Tuning a minibinder against excinuclease ABC subunit C

A site that mixes greasy, polar and charged side chains poses a chemical problem: a binder has to cover the hydrocarbon without stranding the groups that need water or a partner. The site here, built from helices, strands and loops, belonged to excinuclease ABC subunit C from Sphingomonadales, and the binder was a 93-residue miniprotein. All structures and effects on binding were computed, and none was tested by experiment.

Target sequence: MRGGWTYIMTNKPRGVLYVGVTSSLHARVDQHRRGVGSDFCRQYNLRRLVLVERHDHITEAIAREKAIKAWKREWKIRLIEEANPEWRDLFDLTV

Starting binder: MRRLRRELRRLRREARRIAKKYPDPDTELAAELIDEKFEEIRRAIERGASRREIRRLLKALILIVDWYASLMKRGRADVERLLRKIRKLYARQ

Folding the sequences together gives this model.
């Protein structure tokens, strides 16, 4: 069973949020940062990786993404701020 | 098992046609996982896997195809039609 990540991109603290799933976190976030990962991320210049959750199984990551996408915006922000209160870009930690 | 194998081949081709018709970086992983799951089921049938294992794999396929539908901007109806066919196949196992 493939592992995976659920992650959140933004443009600034408390900004526009994009929730995604990937099996290759560094490569996928790099695509977003280059503007070729998603029309949505390109349109809003979402280049900052602000939340990362690793799952042993990709289907767990899928379930998590689905849940987070259904949340109210403030719940998404609370999740981010509990783990990353300064909204730091986590990209350099992906290896 | 011969009928199951033939139906799975048809559904896999349908999934590939949908992915080709509506390419999108946001759905690329889902399309890949669907094709990988079809291959996993094909191999399981080839090695004589139990009905319980085949049902488990089909259930996982349903989950991934449902997720694909939720990500689609265009072509969702095509994926939902595929999903209904897979669910019917699952129910017969």
């Amino acid at each position: 069973m493939r592992g995976g990540w659920t992650y959140i991109m933004t443009n600034k603290p408390r900004g526009v949020l994009y929730v995604g799933v990937t099996s290759s976190l560094h490569a996928r976030v790099d695509q977003h940062r280059r503007g070729v990962g998603s029309d949505f991320c390109r349109q809003y210049n979402l280049r900052r990786l602000v939340l990362v959750e690793r799952h042993d199984h990709i289907t767990e990551a899928i379930a998590r993404e689905k849940a987070i996408k259904a949340w109210k915006r403030e719940w998404k922000i609370r999740l981010i701020e509990e783990a990353n209160p300064e909204w730091r870009d986590l990209f350099d930690l992906t290896v | 098992m011969r009928r199951l194998r033939r139906e799975l081949r048809r559904l896999r081709r349908e999934a590939r046609r949908i992915a080709k018709k509506y390419p999108d970086p946001d759905t690329e992983l889902a399309a890949e996982l669907i094709d990988e799951k079809f291959e996993e089921i094909r191999r399981a049938i080839e090695r004589g896997a139990s009905r319980r294992e085949i049902r488990r794999l089909l259930k996982a396929l349903i989950l991934i195809v449902d997720w694909y539908a939720s990500l689609m901007k265009r072509g969702r109806a095509d994926v939902e039609r595929l999903l209904r066919k897979i669910r019917k196949l699952y129910a017969r196992q």

Each round made substitutions in the running best, initially the starting binder, and compared the result with it.

Round 1. Changing W to I at position 67 was expected to weaken binding greatly. From the binder's third helix, W67 had rested against the target's V21 and I62 and hydrogen-bonded to its E65. Isoleucine is smaller and has no side-chain donor, which may explain why the variant could not be placed reliably on the target. W67 stayed.

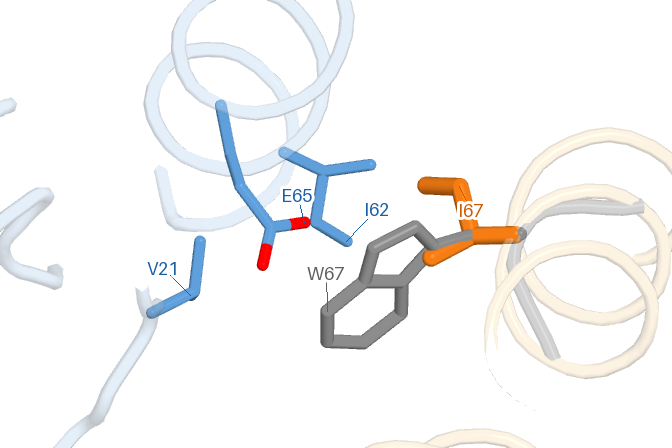
W to I at position 67, laid onto the earlier design's pose beside target V21, I62 and E65, with the old side chain gray, the new one orange and target residues blue. Dashes in these pictures mark polar contacts in a single prediction; the text goes by what most predictions agree on, which may be fewer bonds.

Round 2. W to Y at position 67, with L to M at position 71, presumably made the binder far inferior to the running best. L71, also in the third helix, had only grazed the target's E65 and K69. Tyrosine offers a ring and a donor, though in a different geometry from tryptophan's, yet no trustworthy complex emerged. The two effects were inseparable, and neither substitution was kept.

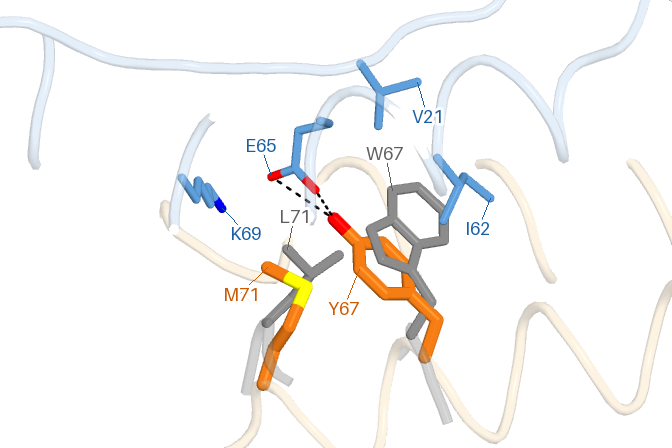
W to Y at position 67 and L to M at position 71, with target V21, I62, E65 and K69.

Round 3. The model suggested that L to F at position 29, with K to L at position 37, left affinity much higher than before. Both lay in the second helix. F29 kept leucine's contacts with the target's V21 and T22 and also reached its S23 and I58. Neither residue at 37 touched the target consistently, and the binder's L63 lost touch with target T59. Wider coverage or a change within the binder might have helped, but neither substitution could be credited alone. Both were carried forward.

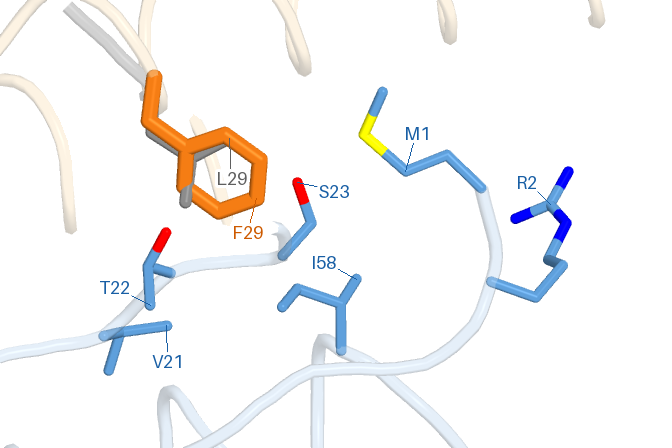
L to F at position 29, with target V21, T22, S23 and I58.

Round 4. P to H at position 25, with W to I at position 67, was expected to reduce binding sharply. P25, in a binder loop, had touched the target's G37 and hydrogen-bonded through its backbone to the target's R28. No dependable binding mode remained. Since isoleucine at 67 had done this alone, histidine's role was unclear. Both were dropped.

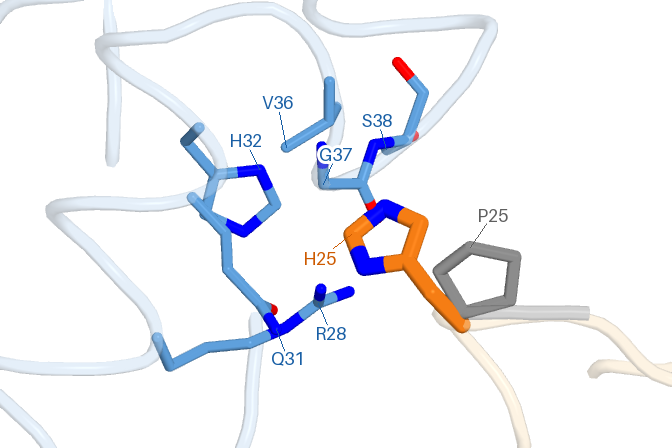
P to H at position 25, laid onto the earlier design's pose near target R28, V36, G37 and S38.

Round 5. D to E at position 26 presumably put the binder on par with the running best. In the same loop, D26 had hydrogen-bonded to the target's Y18 and S38 and formed a salt bridge with its R28. The longer glutamate lost the bridge but kept the hydrogen bonds and leaned against Y18, which perhaps compensated. D26 was retained.

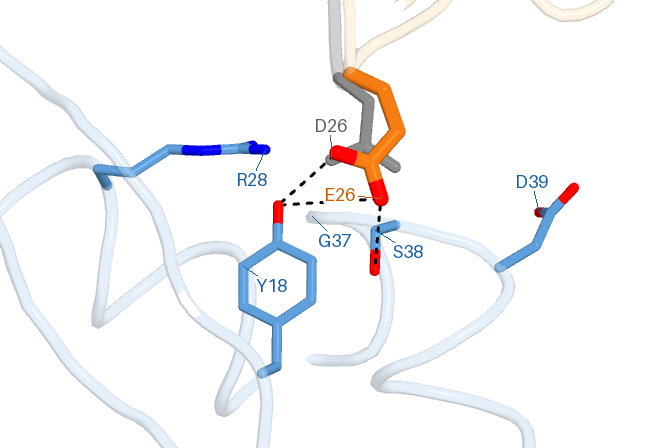
D to E at position 26, with target Y18, R28 and S38.

Round 6. The model suggested that W to L at position 67 left affinity far lower. The variant's position on the target became uncertain. Like isoleucine, leucine probably could not replace a broad ring that both covered the target's V21 and I62 and donated a hydrogen bond to its E65. It was discarded.

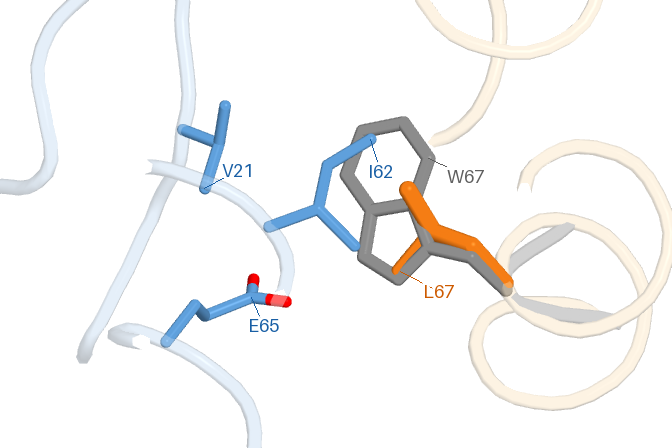
W to L at position 67, laid onto the earlier design's pose beside target V21, I62 and E65.

Round 7. F to Y at position 29, with E to D at position 40, was expected to weaken binding greatly. Y29 hydrogen-bonded to the target's S23 but left its V21 and I58, while position 40, in the second helix, made no lasting contact either way. The binder's D26 lost its bonds to target Y18 and R28 and, along with binder D24, neared the like-charged target D39. The hydroxyl may have pulled the interface out of register, though it was not tested alone. Neither substitution was kept.

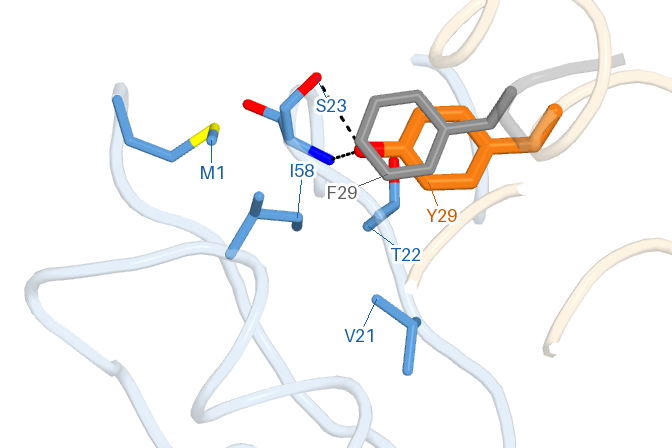
F to Y at position 29, with target V21, T22, S23 and I58.

Round 8. D to N at position 26 presumably made the binder inferior to the running best. The neutral amide kept the hydrogen bond to the target's Y18 but lost the one to S38 and the salt bridge with R28, and the binder's P25 slipped off target G37. Glutamate had managed without that bridge, so the missing charge or S38 bond seemed the likelier cause. D26 stayed.

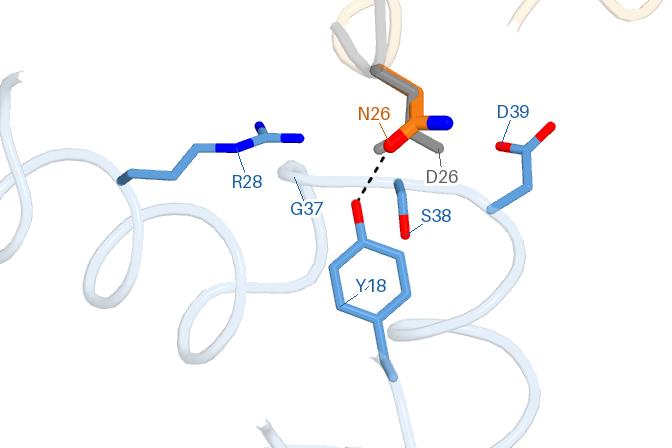
D to N at position 26, with target Y18, R28 and S38.

Round 9. The model suggested that P to E at position 25 lowered affinity. E25 gained a salt bridge with the target's R42 and a hydrogen bond to its S38 backbone, but sat near its acidic D39. The target's R28 lost its bonds to binder positions 25 and 26, and its D39 lost a bridge to binder K73. Repulsion and a looser loop plausibly outweighed the gains, so proline remained.

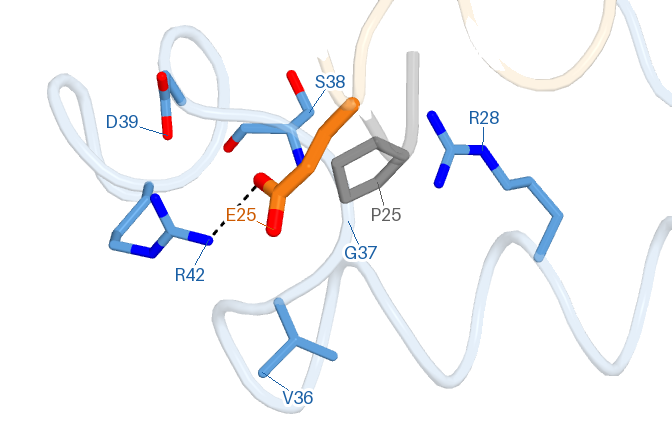
P to E at position 25, with target R28, S38, D39 and R42.

Round 10. P to D at position 25, with F to H at position 29, was expected to impair binding severely. D25 likewise paired with the target's R42 while crowding its D39. H29 hydrogen-bonded to target T22 but abandoned V21 and I58, and the binder's D26 lost its hold on target Y18 and R28. Either substitution could have displaced the loop, and both were dropped.

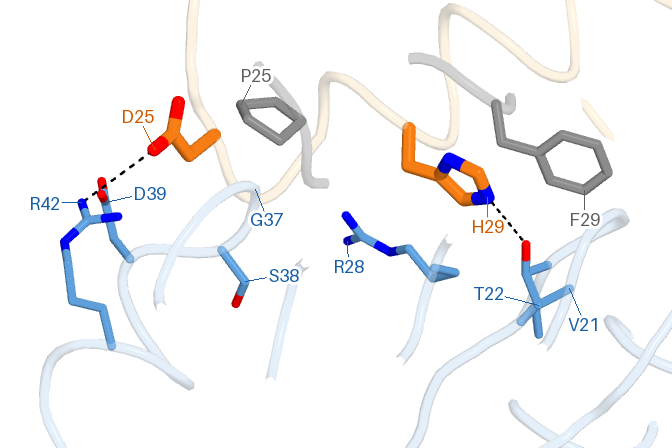
P to D at position 25 and F to H at position 29, with target V21, T22, R28, D39 and R42.

Round 11. L to F at position 63 presumably made the binder superior to the running best. In the third helix, leucine had been touching only the target's I62, whereas phenylalanine spanned its T59, I62 and A63. The larger ring probably buried more of this mostly nonpolar helical face. F63 was carried forward.

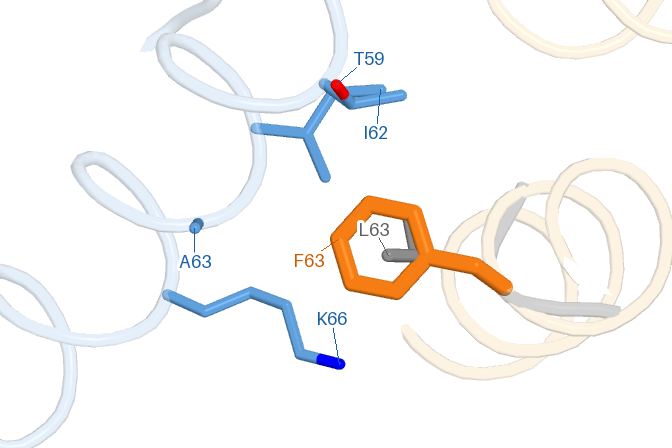
L to F at position 63, with target T59, I62 and A63.

Round 12. The model suggested that L to A at position 33, with W to I at position 67, left affinity much lower. L33, in the second helix, had touched the target's M1, and W67 had by now added target K66 to its contacts. No credible complex was found. Losing tryptophan could account for that, leaving alanine's effect unknown. Both were discarded.

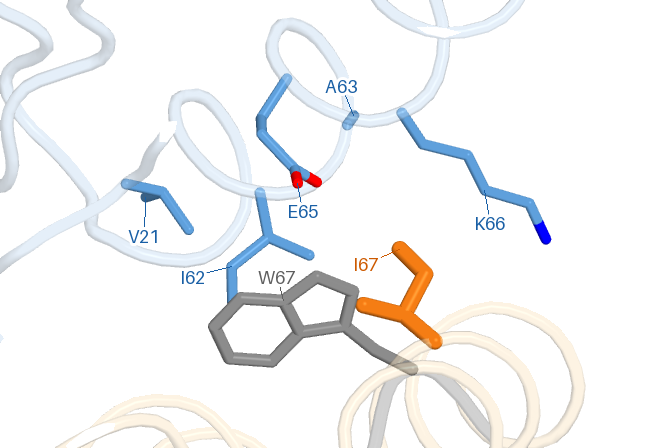
W to I at position 67, with target V21, I62, E65 and K66.

Round 13. F to L at position 29 was expected to improve binding. The restored leucine gave up the target's S23 and I58 but held its V21 and T22. Meanwhile, the binder's E32 gained a salt bridge with target R2, and its L37 reached target M1. The smaller side chain may have let the second helix settle better, at least with F63 present. L29 joined the running best.

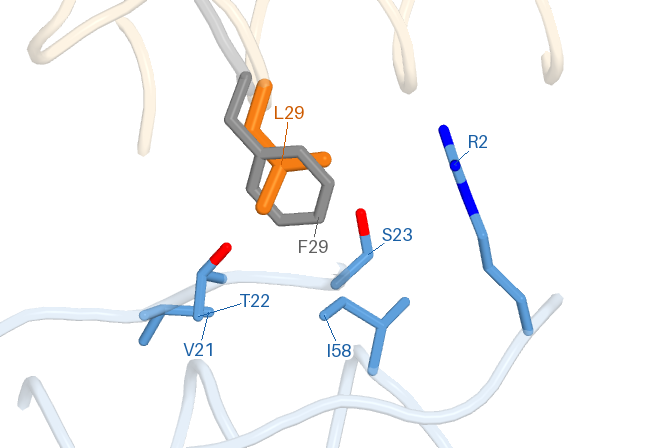
F to L at position 29, with target R2, V21, T22, S23 and I58.

Round 14. D to Y at position 26, with K to Y at position 73, presumably made the binder far inferior to the running best. Y26 lay against the target's Y18 and hydrogen-bonded to its K69, but lost aspartate's bonds to Y18, S38 and R28. Binder loop position 73 lost only a faint contact with target D39. Position 26 was thus the likelier cause, though not isolated. Neither substitution was kept.

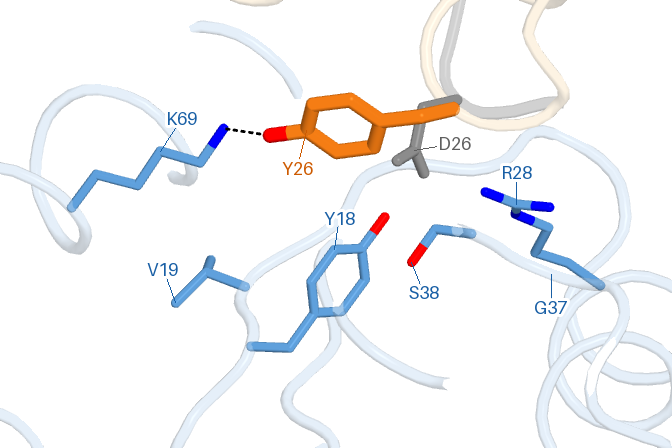
D to Y at position 26, with target Y18, R28, S38 and K69.

Round 15. The model suggested that W to L at position 67 again lowered affinity greatly. Without the ring that met the target's V21, I62, E65 and K66, the binder had no well-defined placement. The intervening gains apparently could not make up for tryptophan, which stayed.

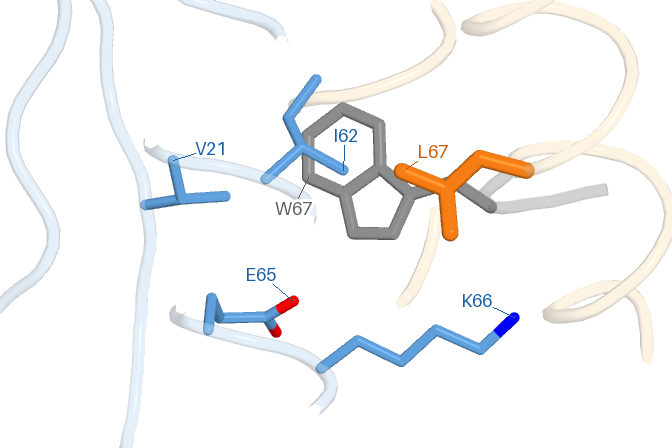
W to L at position 67, with target V21, I62, E65 and K66.

Round 16. W to H at position 67, with K to W at position 73, was expected to weaken binding greatly. Histidine can donate a hydrogen bond, but offers less surface for the target's V21 and I62. The complex could not be modelled reliably, and the share due to position 73 was unknown. Both were dropped.

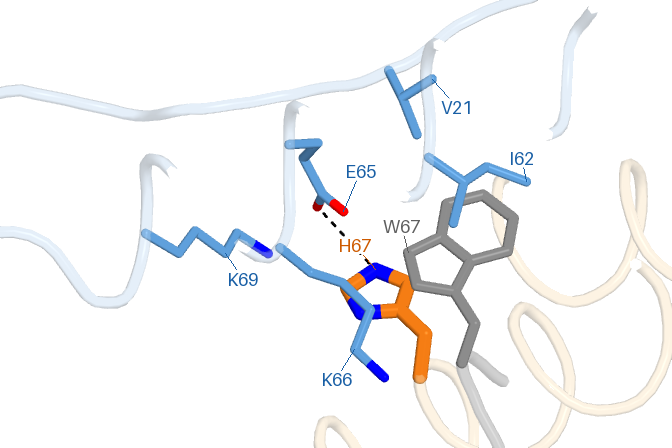
W to H at position 67, with target V21, I62, E65 and K66.

Round 17. L to F at position 71 presumably made the binder far inferior to the running best. Both residues merely brushed the target's E65 and K69, and the only contact lost was between binder P25 and target G37. The contacts did not explain so large a change. L71 stayed.

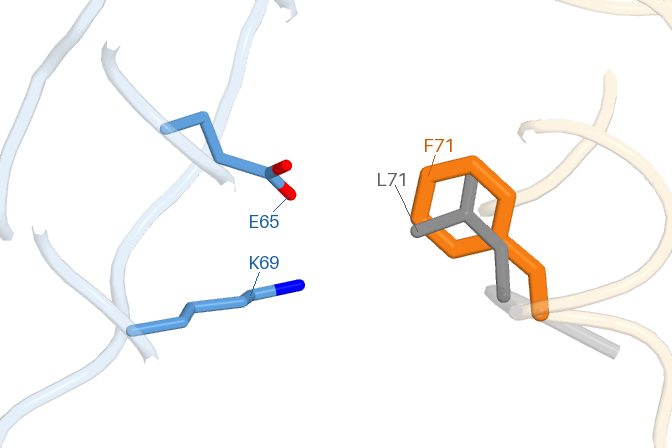
L to F at position 71, with target E65 and K69.

Round 18. The model suggested that D to N at position 26, with L to F at position 29, left affinity far lower. N26 traded the salt bridge with the target's R28 for a hydrogen bond and lost the hydrogen bond to its S38. F29 regained target S23 and I58, but the bridge between binder E32 and target R2 disappeared. Each residue had already fared worse in a single comparison, so both probably contributed. Neither was kept.

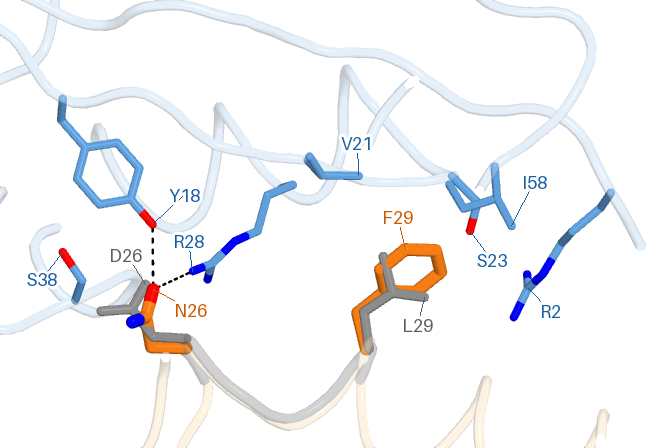
D to N at position 26 and L to F at position 29, with target R2, Y18, R28, S38 and I58.

The best design overall came from round 13 and was predicted to bind far better than the start, with a confidently modelled interface. Its net substitutions were K to L at position 37 and L to F at position 63.

Final binder: MRRLRRELRRLRREARRIAKKYPDPDTELAAELIDELFEEIRRAIERGASRREIRRLLKALIFIVDWYASLMKRGRADVERLLRKIRKLYARQ

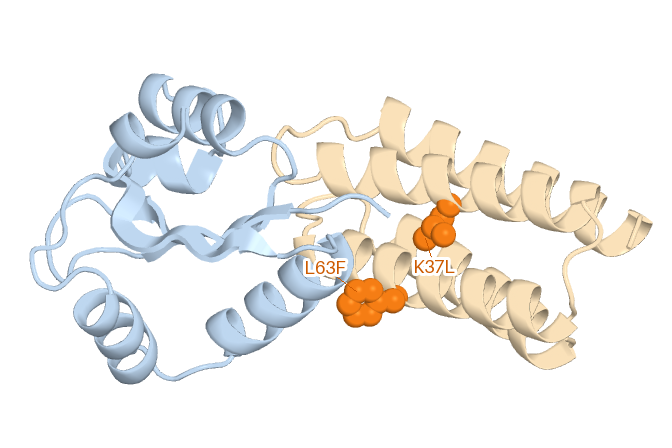
The whole final complex, with the target pale blue, the binder pale orange and side chains that differ from the start as orange spheres.

For this target, the predictions favored tryptophan at binder position 67, covering the target's V21 and I62 and bonding to its E65, with phenylalanine at 63 against its T59 and I62. In the loop, they favored proline at 25 and a carboxylate, D or E, at 26 for the target's Y18 and S38. Position 29 did best with a nonpolar side chain on target V21 and T22, ultimately leucine. The binder's L33 and L37 added contacts with target I58 and M1, while its E32 and E36 paired with target R2 and its D66 with target K66, although none of these was tested alone.

The predictions argued against smaller side chains at 67, neutral ones at 26, acids at 25 near the target's D39, and phenylalanine at 71. Polar rings at 29 also looked unfavorable, though they were tried only alongside other substitutions.